# Substitutions in a nanobody against a STAS/SEC14 domain protein

The target is a STAS/SEC14 domain-containing protein from Flavobacteriales.

Target sequence: MSNLLTFPFGKVTVHDNYIIVVMNEGIVVTPDFNSVLEDIAKTYFSNKAFVYITHRINSYSVDPNIYFKTSQITNLKGFAVVTGDKLYRDNVALEKTFFSKPFKSFAQLNKAIDWANNLLESN

Starting nanobody, numbered sequentially along the chain: EVQLVESGGGLVQPGGSLRLSCAASGGTFSTARMGWFRQAPGKEREFVAAIIVSSGRTAYADSVKGRFTISADNSKNTAYLQMNSLKPEDTAVYYCAKSVDVLRIDWGQGTLVTVSS

Computed backbone of the complex, before any changes:
């Protein structure tokens, strides 16, 4: 059973081993998001690892300074981006360089979920 | 429309230096991620260096750490790549990249760097 959380920036669906984040059209993701993510990590994943999956359906901007803070969340073990065919490897190439934990892009959500589960099994 | 114009490529001897420039026009520069990638003949494009313009935070490929320095000048909307201690394996077309929106990355046309004795 997954939990759906709704915020001004978008929606977060919490699963056993991962979260799926869909950001709203036109927002700027700011440091406020890190506080929300830290609360989710603490509330739903207290004593276990998880993977952050962002499903990029909408156009939005990220303050890139948040990547460092996101990397510091101890039980966050990886970051997956689901972008579809137009937005695959090249589009995330710059973001990947600022994230210090496993970071991978996918065309399909089910592939990102498979990757997340495999990543956590090996740790 | 975002346009990226690279300059500064050329022929240089091993151990030499070059400075690449990437002049950006259109769109926002101050909140951008700027980067350099390179592609040698027969190889895939590979990451070289990146900078977050607003904070100055940088990242480098292991193969260039200590030799290359990326910087940005917000007043000129320009990113730079200072390449020192160049080696023959640095020979490639160097591409500037810019990203602000998560659904978009813009590329320049490339500038050729040849390191040869």
């Amino acid at each position: 059973m997954s939990n759906l959380l709704t915020f001004p920036f978008g929606k977060v669906t919490v699963h056993d081993n991962y979260i799926i984040v869909v950001m709203n059209e036109g927002i700027v993701v700011t440091p406020d998001f890190n506080s929300v993510l830290e609360d989710i990590a603490k509330t739903y994943f207290s004593n276990k690892a998880f993977v952050y999956i962002t499903h990029r359906i909408n156009s939005y901007s990220v303050d890139p300074n948040i990547y460092f803070k996101t990397s510091q969340i101890t039980n966050l073990k990886g970051f997956a981006v689901v972008t579809g065919d137009k937005l695959y490897r090249d589009n995330v190439a710059l973001e990947k360089t600022f994230f210090s934990k496993p970071f991978k892009s996918f065309a399909q959500l089910n592939k990102a979920i498979d990757w997340a589960n495999n990543l956590l099994e090996s740790n | 429309e975002v346009q990226l114009v690279e300059s500064g490529g050329g022929l240089v001897q091993p151990g030499g230096s070059l400075r690449l420039s990437c002049a950006a026009s259109g769109g926002t520069f101050s909140t951008a991620r700027m980067g350099w990638f390179r592609q040698a003949p027969g190889k895939e494009r590979e990451f070289v260096a990146a900078i977050i313009v607003s904070s100055g935070r940088t990242a480098y490929a292991d193969s260039v750490k200590g030799r290359f320095t990326i910087s940005a000048d917000n007043s000129k909307n320009t990113a730079y790549l200072q390449m020192n201690s160049l080696k023959p394996e640095d020979t490639a077309v160097y591409y500037c990249a810019k990203s602000v929106d998560v659904l978009r990355i813009d590329w320049g046309q490339g500038t050729l760097v040849t390191v040869s004795s």

Every structure and every effect on binding described here comes from computation, with nothing measured experimentally.

## 1. D101S

With D101S in CDR3, predicted affinity is essentially unchanged. Binder Asp101 hydrogen-bonds to target Ser59 and the backbone of target Tyr60, whereas the shorter serine only grazes this loop. Those bonds therefore seem to add little, perhaps because water can satisfy the same groups. The starting nanobody remains the parent sequence.

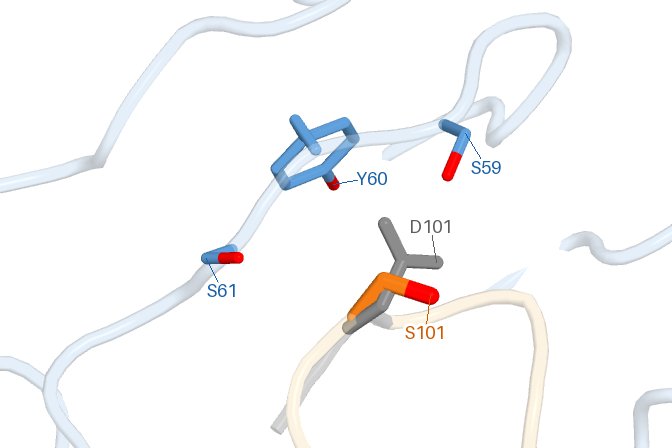
D101S, with the old side chain in gray, the new one in orange, and target Ser59, Tyr60 and Ser61 in blue. In every panel, a dashed line is a polar contact in that particular model; some don't hold up in repeat predictions, and the text doesn't count them.

## 2. A50D, I51T and A97L

Predicted affinity falls sharply when A50D, I51T and A97L are combined, and the mutant is dropped. In the parent sequence, Ala50 rests against target Phe98, while binder Ile51 and Ala97 skim target Phe98 and Leu94, respectively. The mutant cannot be reliably placed on the target. A carboxylate beside an aromatic ring or crowding by leucine could be responsible, but the effects cannot be separated.

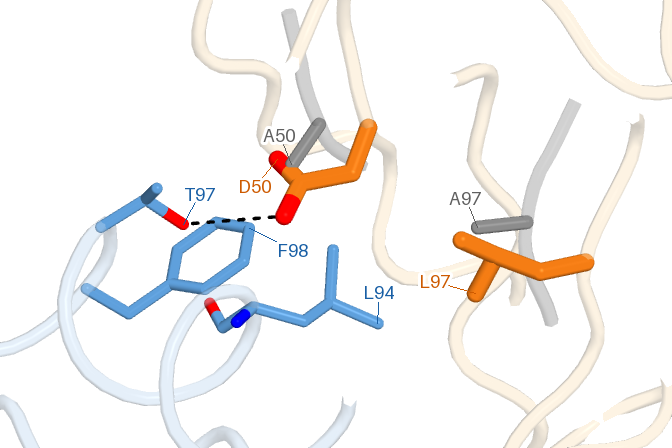
A50D and A97L with target Leu94, Thr97 and Phe98.

## 3. R33M and R57Y

Together, R33M and R57Y increase predicted affinity. In CDR1, Met33 gives up arginine's hydrogen bond to the backbone of target Val62 but still lies against target Pro64, Leu94, Glu95 and Phe98. In CDR2, Tyr57 keeps the contact with target Phe68 and also reaches Phe98.

Both substitutions remove a charge from a largely nonpolar surface, which plausibly makes it easier to bury, although either could account for the gain. This mutant becomes the parent sequence.

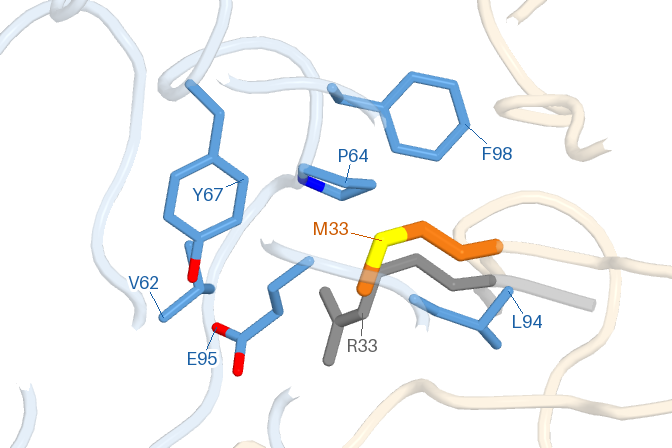
R33M among target Val62, Pro64, Tyr67, Leu94, Glu95 and Phe98.

## 4. M33Y

M33Y brings a large decrease in predicted affinity. The tyrosine still meets target Pro64, Leu94 and Glu95 but no longer Phe98. Contacts shift elsewhere too, with binder Ile52 leaving target Asn65 and binder Val102 leaving target Val62. A broad, rigid ring probably cannot settle into a space that flexible methionine fits. Met33 stays.

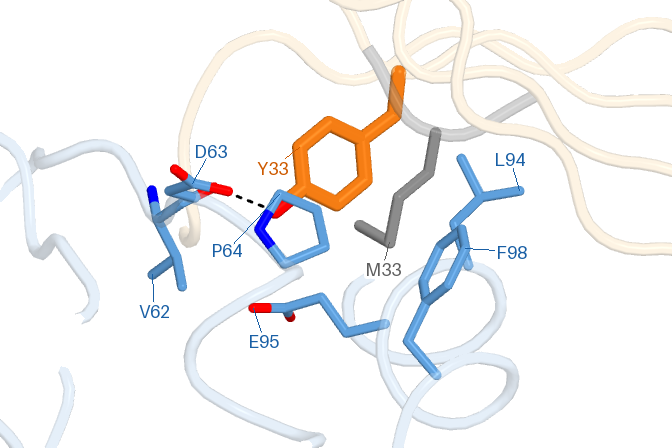
M33Y with nearby target residues including Pro64, Leu94, Glu95 and Phe98.

## 5. L103R

L103R leaves predicted affinity about where it was. Binder Leu103 lies against target Ser59. Arginine keeps that contact, hydrogen-bonds to the serine and reaches target Tyr88, while its backbone bonds to target Asn91. The cost of ordering and dehydrating a long, charged side chain may offset these additions. The parent sequence keeps leucine.

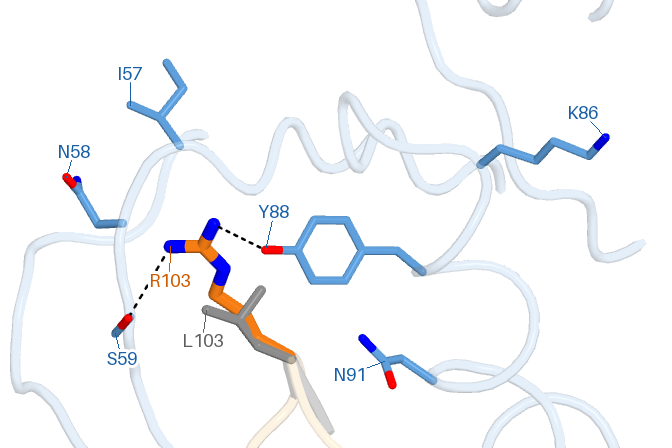
L103R beside target Ile57, Asn58, Ser59, Lys86, Tyr88 and Asn91.

## 6. G35N and D101G

For the mutant carrying G35N and D101G, predicted affinity falls steeply. In the parent sequence, Gly35 only brushes target Leu94, and binder Asp101 now has little contact with target Ser59 and Tyr60. No dependable complex emerges for the mutant. Asparagine may need more room than position 35 offers, or glycine may loosen CDR3. Neither substitution is kept.

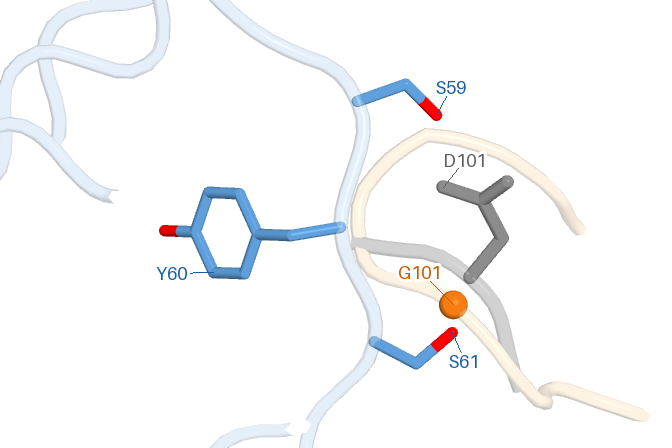
D101G with target Ser59, Tyr60 and Ser61.

## 7. L103K

Predicted affinity holds steady with L103K. Like leucine, the lysine touches target Ser59, and it adds contact with target Asn58 and a hydrogen bond to the backbone of target Ile57. As with arginine, this polar loop accommodates a long, basic side chain without an evident net benefit. The parent sequence is unchanged.

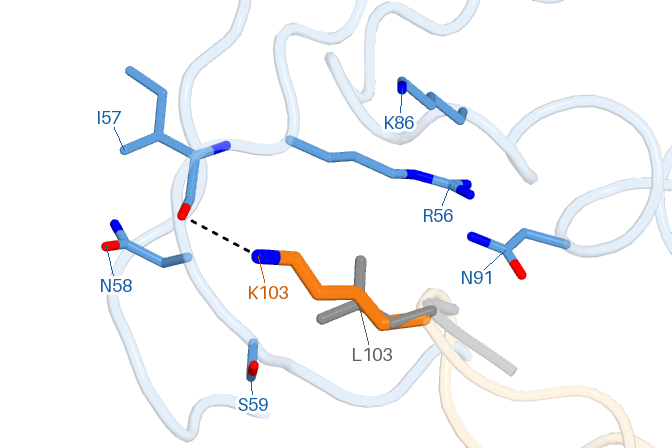
L103K near target Arg56, Ile57, Asn58 and Ser59.

## 8. A50P, S54I and Y57R

Combining A50P, S54I and Y57R decreases predicted affinity. Binder Ile54 cannot make serine's hydrogen bond to target Asn65 and finds no lasting contact of its own. Binder Pro50 adds target Thr97 to its Phe98 contact, but binder Ala59 loses both, while binder Arg57 keeps the partners that tyrosine had. The missing bond and a proline-distorted CDR2 are both plausible causes. The mutant is set aside.

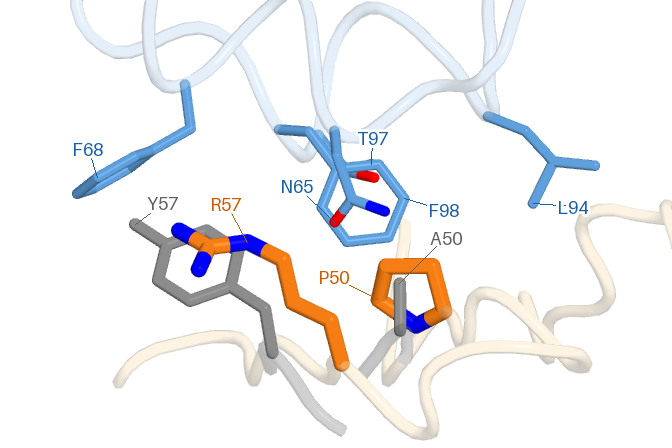
A50P and Y57R with target Asn65, Phe68, Leu94, Thr97 and Phe98.

## 9. I51V, I52D and T58I

A large fall in predicted affinity follows I51V, I52D and T58I, leaving no trustworthy model of the complex. In the parent sequence, Ile52 nestles against target Pro64, Asn65 and Phe98, whereas binder Ile51 and Thr58 hardly reach Phe98. Putting a charge into that mostly nonpolar site makes I52D the likeliest cause, though it is not tested alone. None is carried forward.

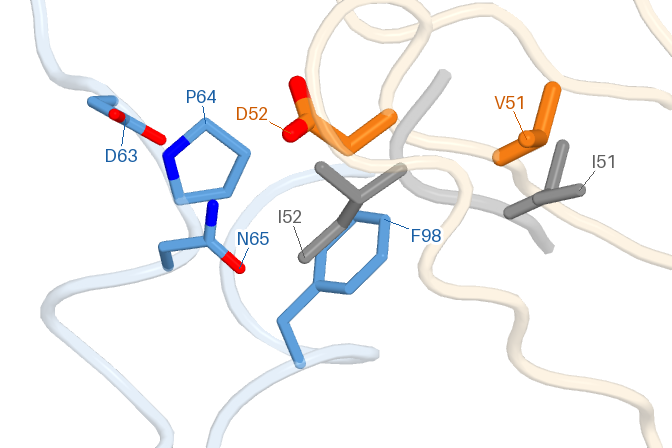
I52D and I51V with target Asp63, Pro64, Asn65 and Phe98.

## 10. G35A and S99R

With G35A and S99R, predicted affinity decreases. Both original residues only skim target Leu94, and both replacements press against it. Binder Arg99 also forms a salt bridge with target Glu95 and hydrogen bonds to target Tyr67 and Asn91.

However, its charge sits close to target Arg56, and binder Met33, Phe37 and Ile52 each lose some packing. Repulsion or crowding may outweigh the new bonds. The parent sequence stands.

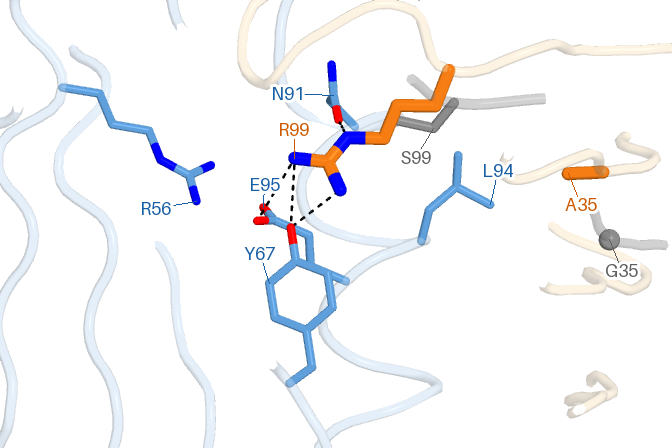
S99R and G35A among target Arg56, Tyr67, Asn91, Leu94 and Glu95.

## 11. T31S

T31S makes no appreciable difference to predicted affinity. Threonine and serine alike make only glancing contact with target Pro64, so the methyl group that distinguishes them appears to matter little at this edge of the interface. The parent sequence retains Thr31.

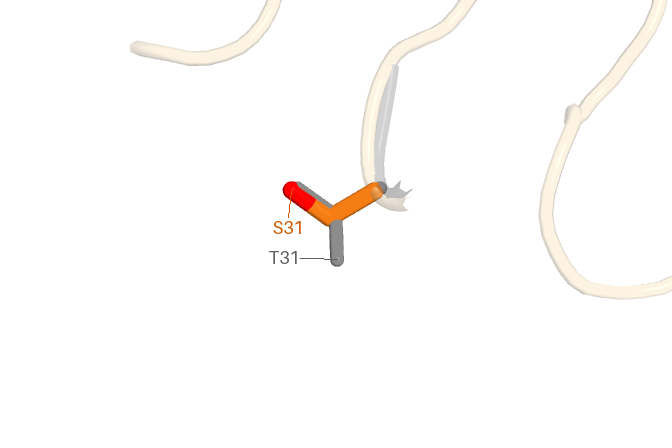
T31S, with no target residue near enough to be drawn.

## 12. M33V, Y57A and V100A

Predicted affinity falls on introducing M33V, Y57A and V100A. Binder Val33 keeps target Pro64, Leu94 and Phe98 but no longer reaches Glu95, and binder Ala57 keeps target Phe68 but loses Phe98. The backbone of binder Ala100 gains a hydrogen bond to target Ser61. All three side chains shrink, so looser packing is a reasonable explanation, without singling out one substitution. The mutant is dropped.

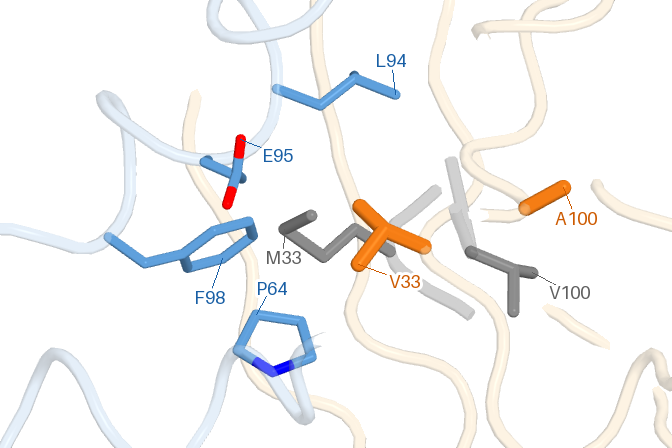
M33V and V100A with target Pro64, Leu94, Glu95 and Phe98.

## 13. Y57K, A59G and L103R

When Y57K, A59G and L103R come together, predicted affinity rises. Binder Lys57 retains target Phe68 but loses Phe98, and binder Gly59 largely lets go of target Thr97 and Phe98. Binder Arg103 lies along target Asn58, Ser59 and Tyr88, hydrogen-bonding to Tyr88 and the backbone of target Ile57. In the binder framework, Arg45 gains a salt bridge to target Asp90, Phe37 meets the same aspartate, and Phe47 meets target Leu94.

Since L103R alone is neutral, the gain seems to require at least one of the CDR2 substitutions, perhaps letting the nanobody sit differently. This mutant is the new parent sequence.

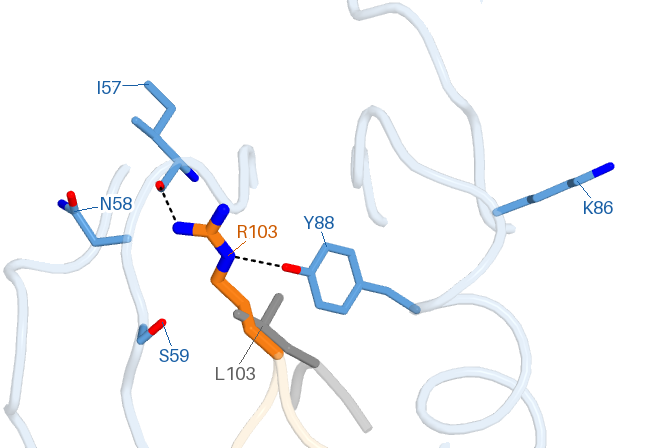
L103R alongside target Ile57, Asn58, Ser59, Lys86 and Tyr88.

## 14. S54R

S54R decreases predicted affinity. The binder exchanges serine's hydrogen bond to target Asn65 for a salt bridge with target Asp63, and binder Ile52 loses contact with target Phe68. A salt bridge at the end of a flexible side chain may be worth less than a short, well-placed hydrogen bond, a reading consistent with mutant 8. Ser54 stays.

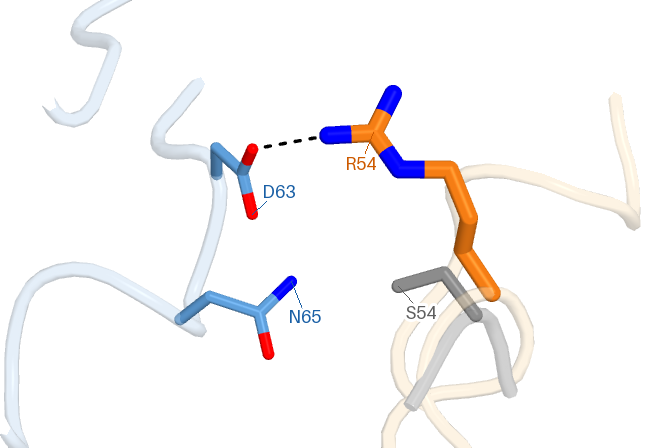
S54R near target Asp63 and Asn65.

## 15. S54G, G59T and R103Y

The combination of S54G, G59T and R103Y makes predicted affinity fall. Binder Thr59 gains packing with target Thr97 and Phe98 and a hydrogen bond to the Thr97 backbone. Against that, binder Gly54 loses the bond to target Asn65, and binder Tyr103 keeps only target Ser59 among arginine's partners. These polar losses may dominate, although the individual effects are unresolved. The parent sequence is retained.

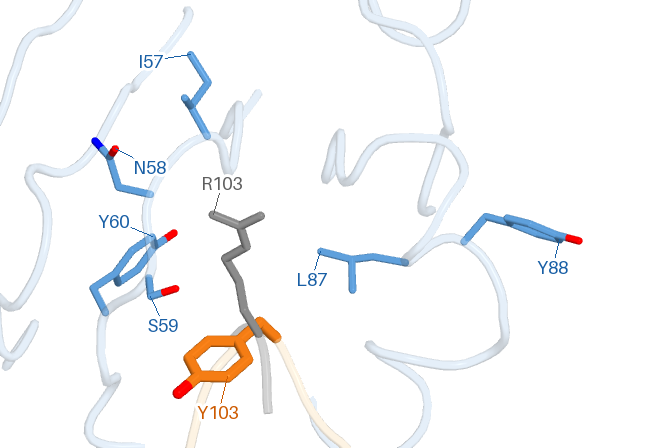
R103Y with target Ile57, Asn58, Ser59, Tyr60, Leu87 and Tyr88.

## 16. R103S

Predicted affinity decreases with R103S. Serine hydrogen-bonds to target Ser59 and still touches Tyr88, but it loses contact with target Asn58 and the bonds to Tyr88 and the Ile57 backbone. Arginine's reach thus appears useful in this parent sequence, even though it offers no advantage over leucine in mutant 5. Binder Arg103 is kept.

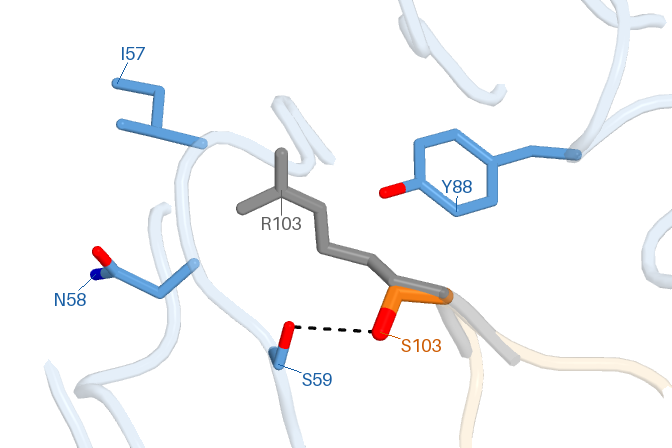
R103S beside target Ile57, Asn58, Ser59 and Tyr88.

## 17. I51L

I51L produces a fall in predicted affinity and is not adopted. Either isomer scarcely touches target Phe98, so direct contacts do not explain the result. Nearby, binder Ala50 gains target Leu94 and binder Ile52 loses target Phe68, which suggests that position 51 helps set the shape of CDR2.

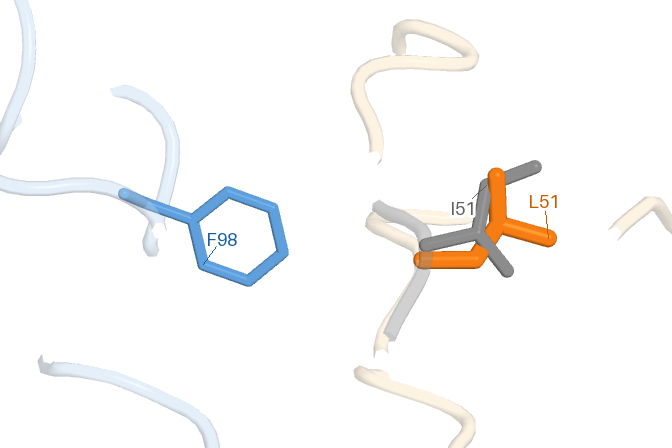
I51L with target Phe98.

## 18. D101T

With D101T, predicted affinity increases, and the substitution is kept. Binder Thr101 preserves the backbone hydrogen bond to target Asn91 and adds packing against target Tyr60, although binder Ile52 and Lys57 both lose target Phe68. Serine here is neutral in an earlier parent sequence, so removing the charge may not be enough. Threonine's methyl group plausibly helps cover the aromatic ring or stiffens the loop.

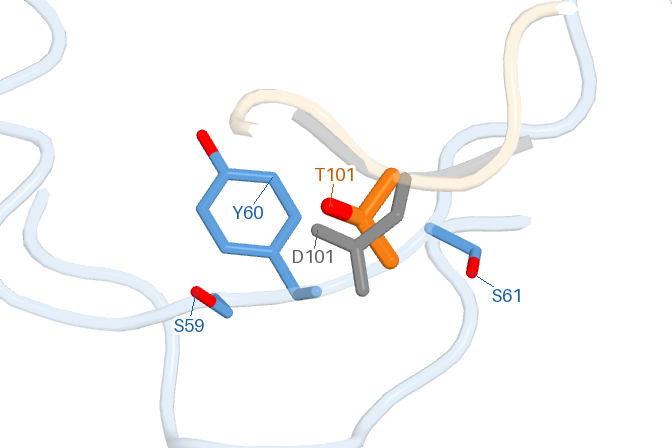
D101T beside target Ser59, Tyr60 and Ser61.

## The final design

Mutant 18 is the best overall. It carries R33M, R57K, A59G, D101T and L103R, and its predicted affinity is far above that of the starting nanobody, with a confidently modelled interface.

Final sequence: EVQLVESGGGLVQPGGSLRLSCAASGGTFSTAMMGWFRQAPGKEREFVAAIIVSSGKTGYADSVKGRFTISADNSKNTAYLQMNSLKPEDTAVYYCAKSVTVRRIDWGQGTLVTVSS

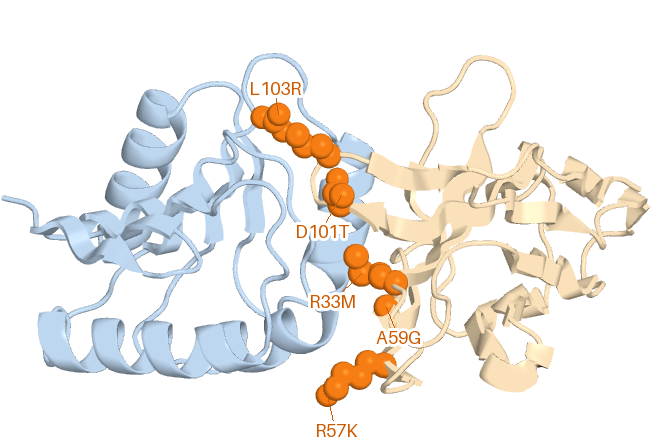
The whole final complex, with the target in pale blue, the binder in pale orange and side chains that differ from the start as orange spheres.

## What this target wants from a binder

The predictions favor nonpolar side chains over the patch formed by target Pro64, Ala93, Leu94 and Phe98. Binder Met33, Ala50 and Ile52 cover it, with help from Phe37, Phe47 and Ile105. Fit appears to matter as well, since methionine at position 33 does far better than tyrosine.

Around this patch, they favor well-placed polar groups. Binder Ser54 and Ser55 hydrogen-bond to target Asn65, and binder Arg45 pairs with target Asp90. In CDR3, the backbone of Val100, Thr101 and Val102 bonds to target Tyr60, Ser61 and Asn91, with branched side chains at 101 and 102 against target Tyr60. Alongside binder Lys57 and Gly59, the preferred residue at 103 is arginine, long enough to reach the backbone of target Arg56 and Ile57.

The predictions disfavor replacing binder Ser54 or Ile51. On the weaker evidence of combined substitutions, they also argue against aspartate at binder position 50 or 52, added bulk at 35, and arginine at 99 near target Arg56. Extra hydrogen bonds or salt bridges alone do not reliably increase predicted affinity.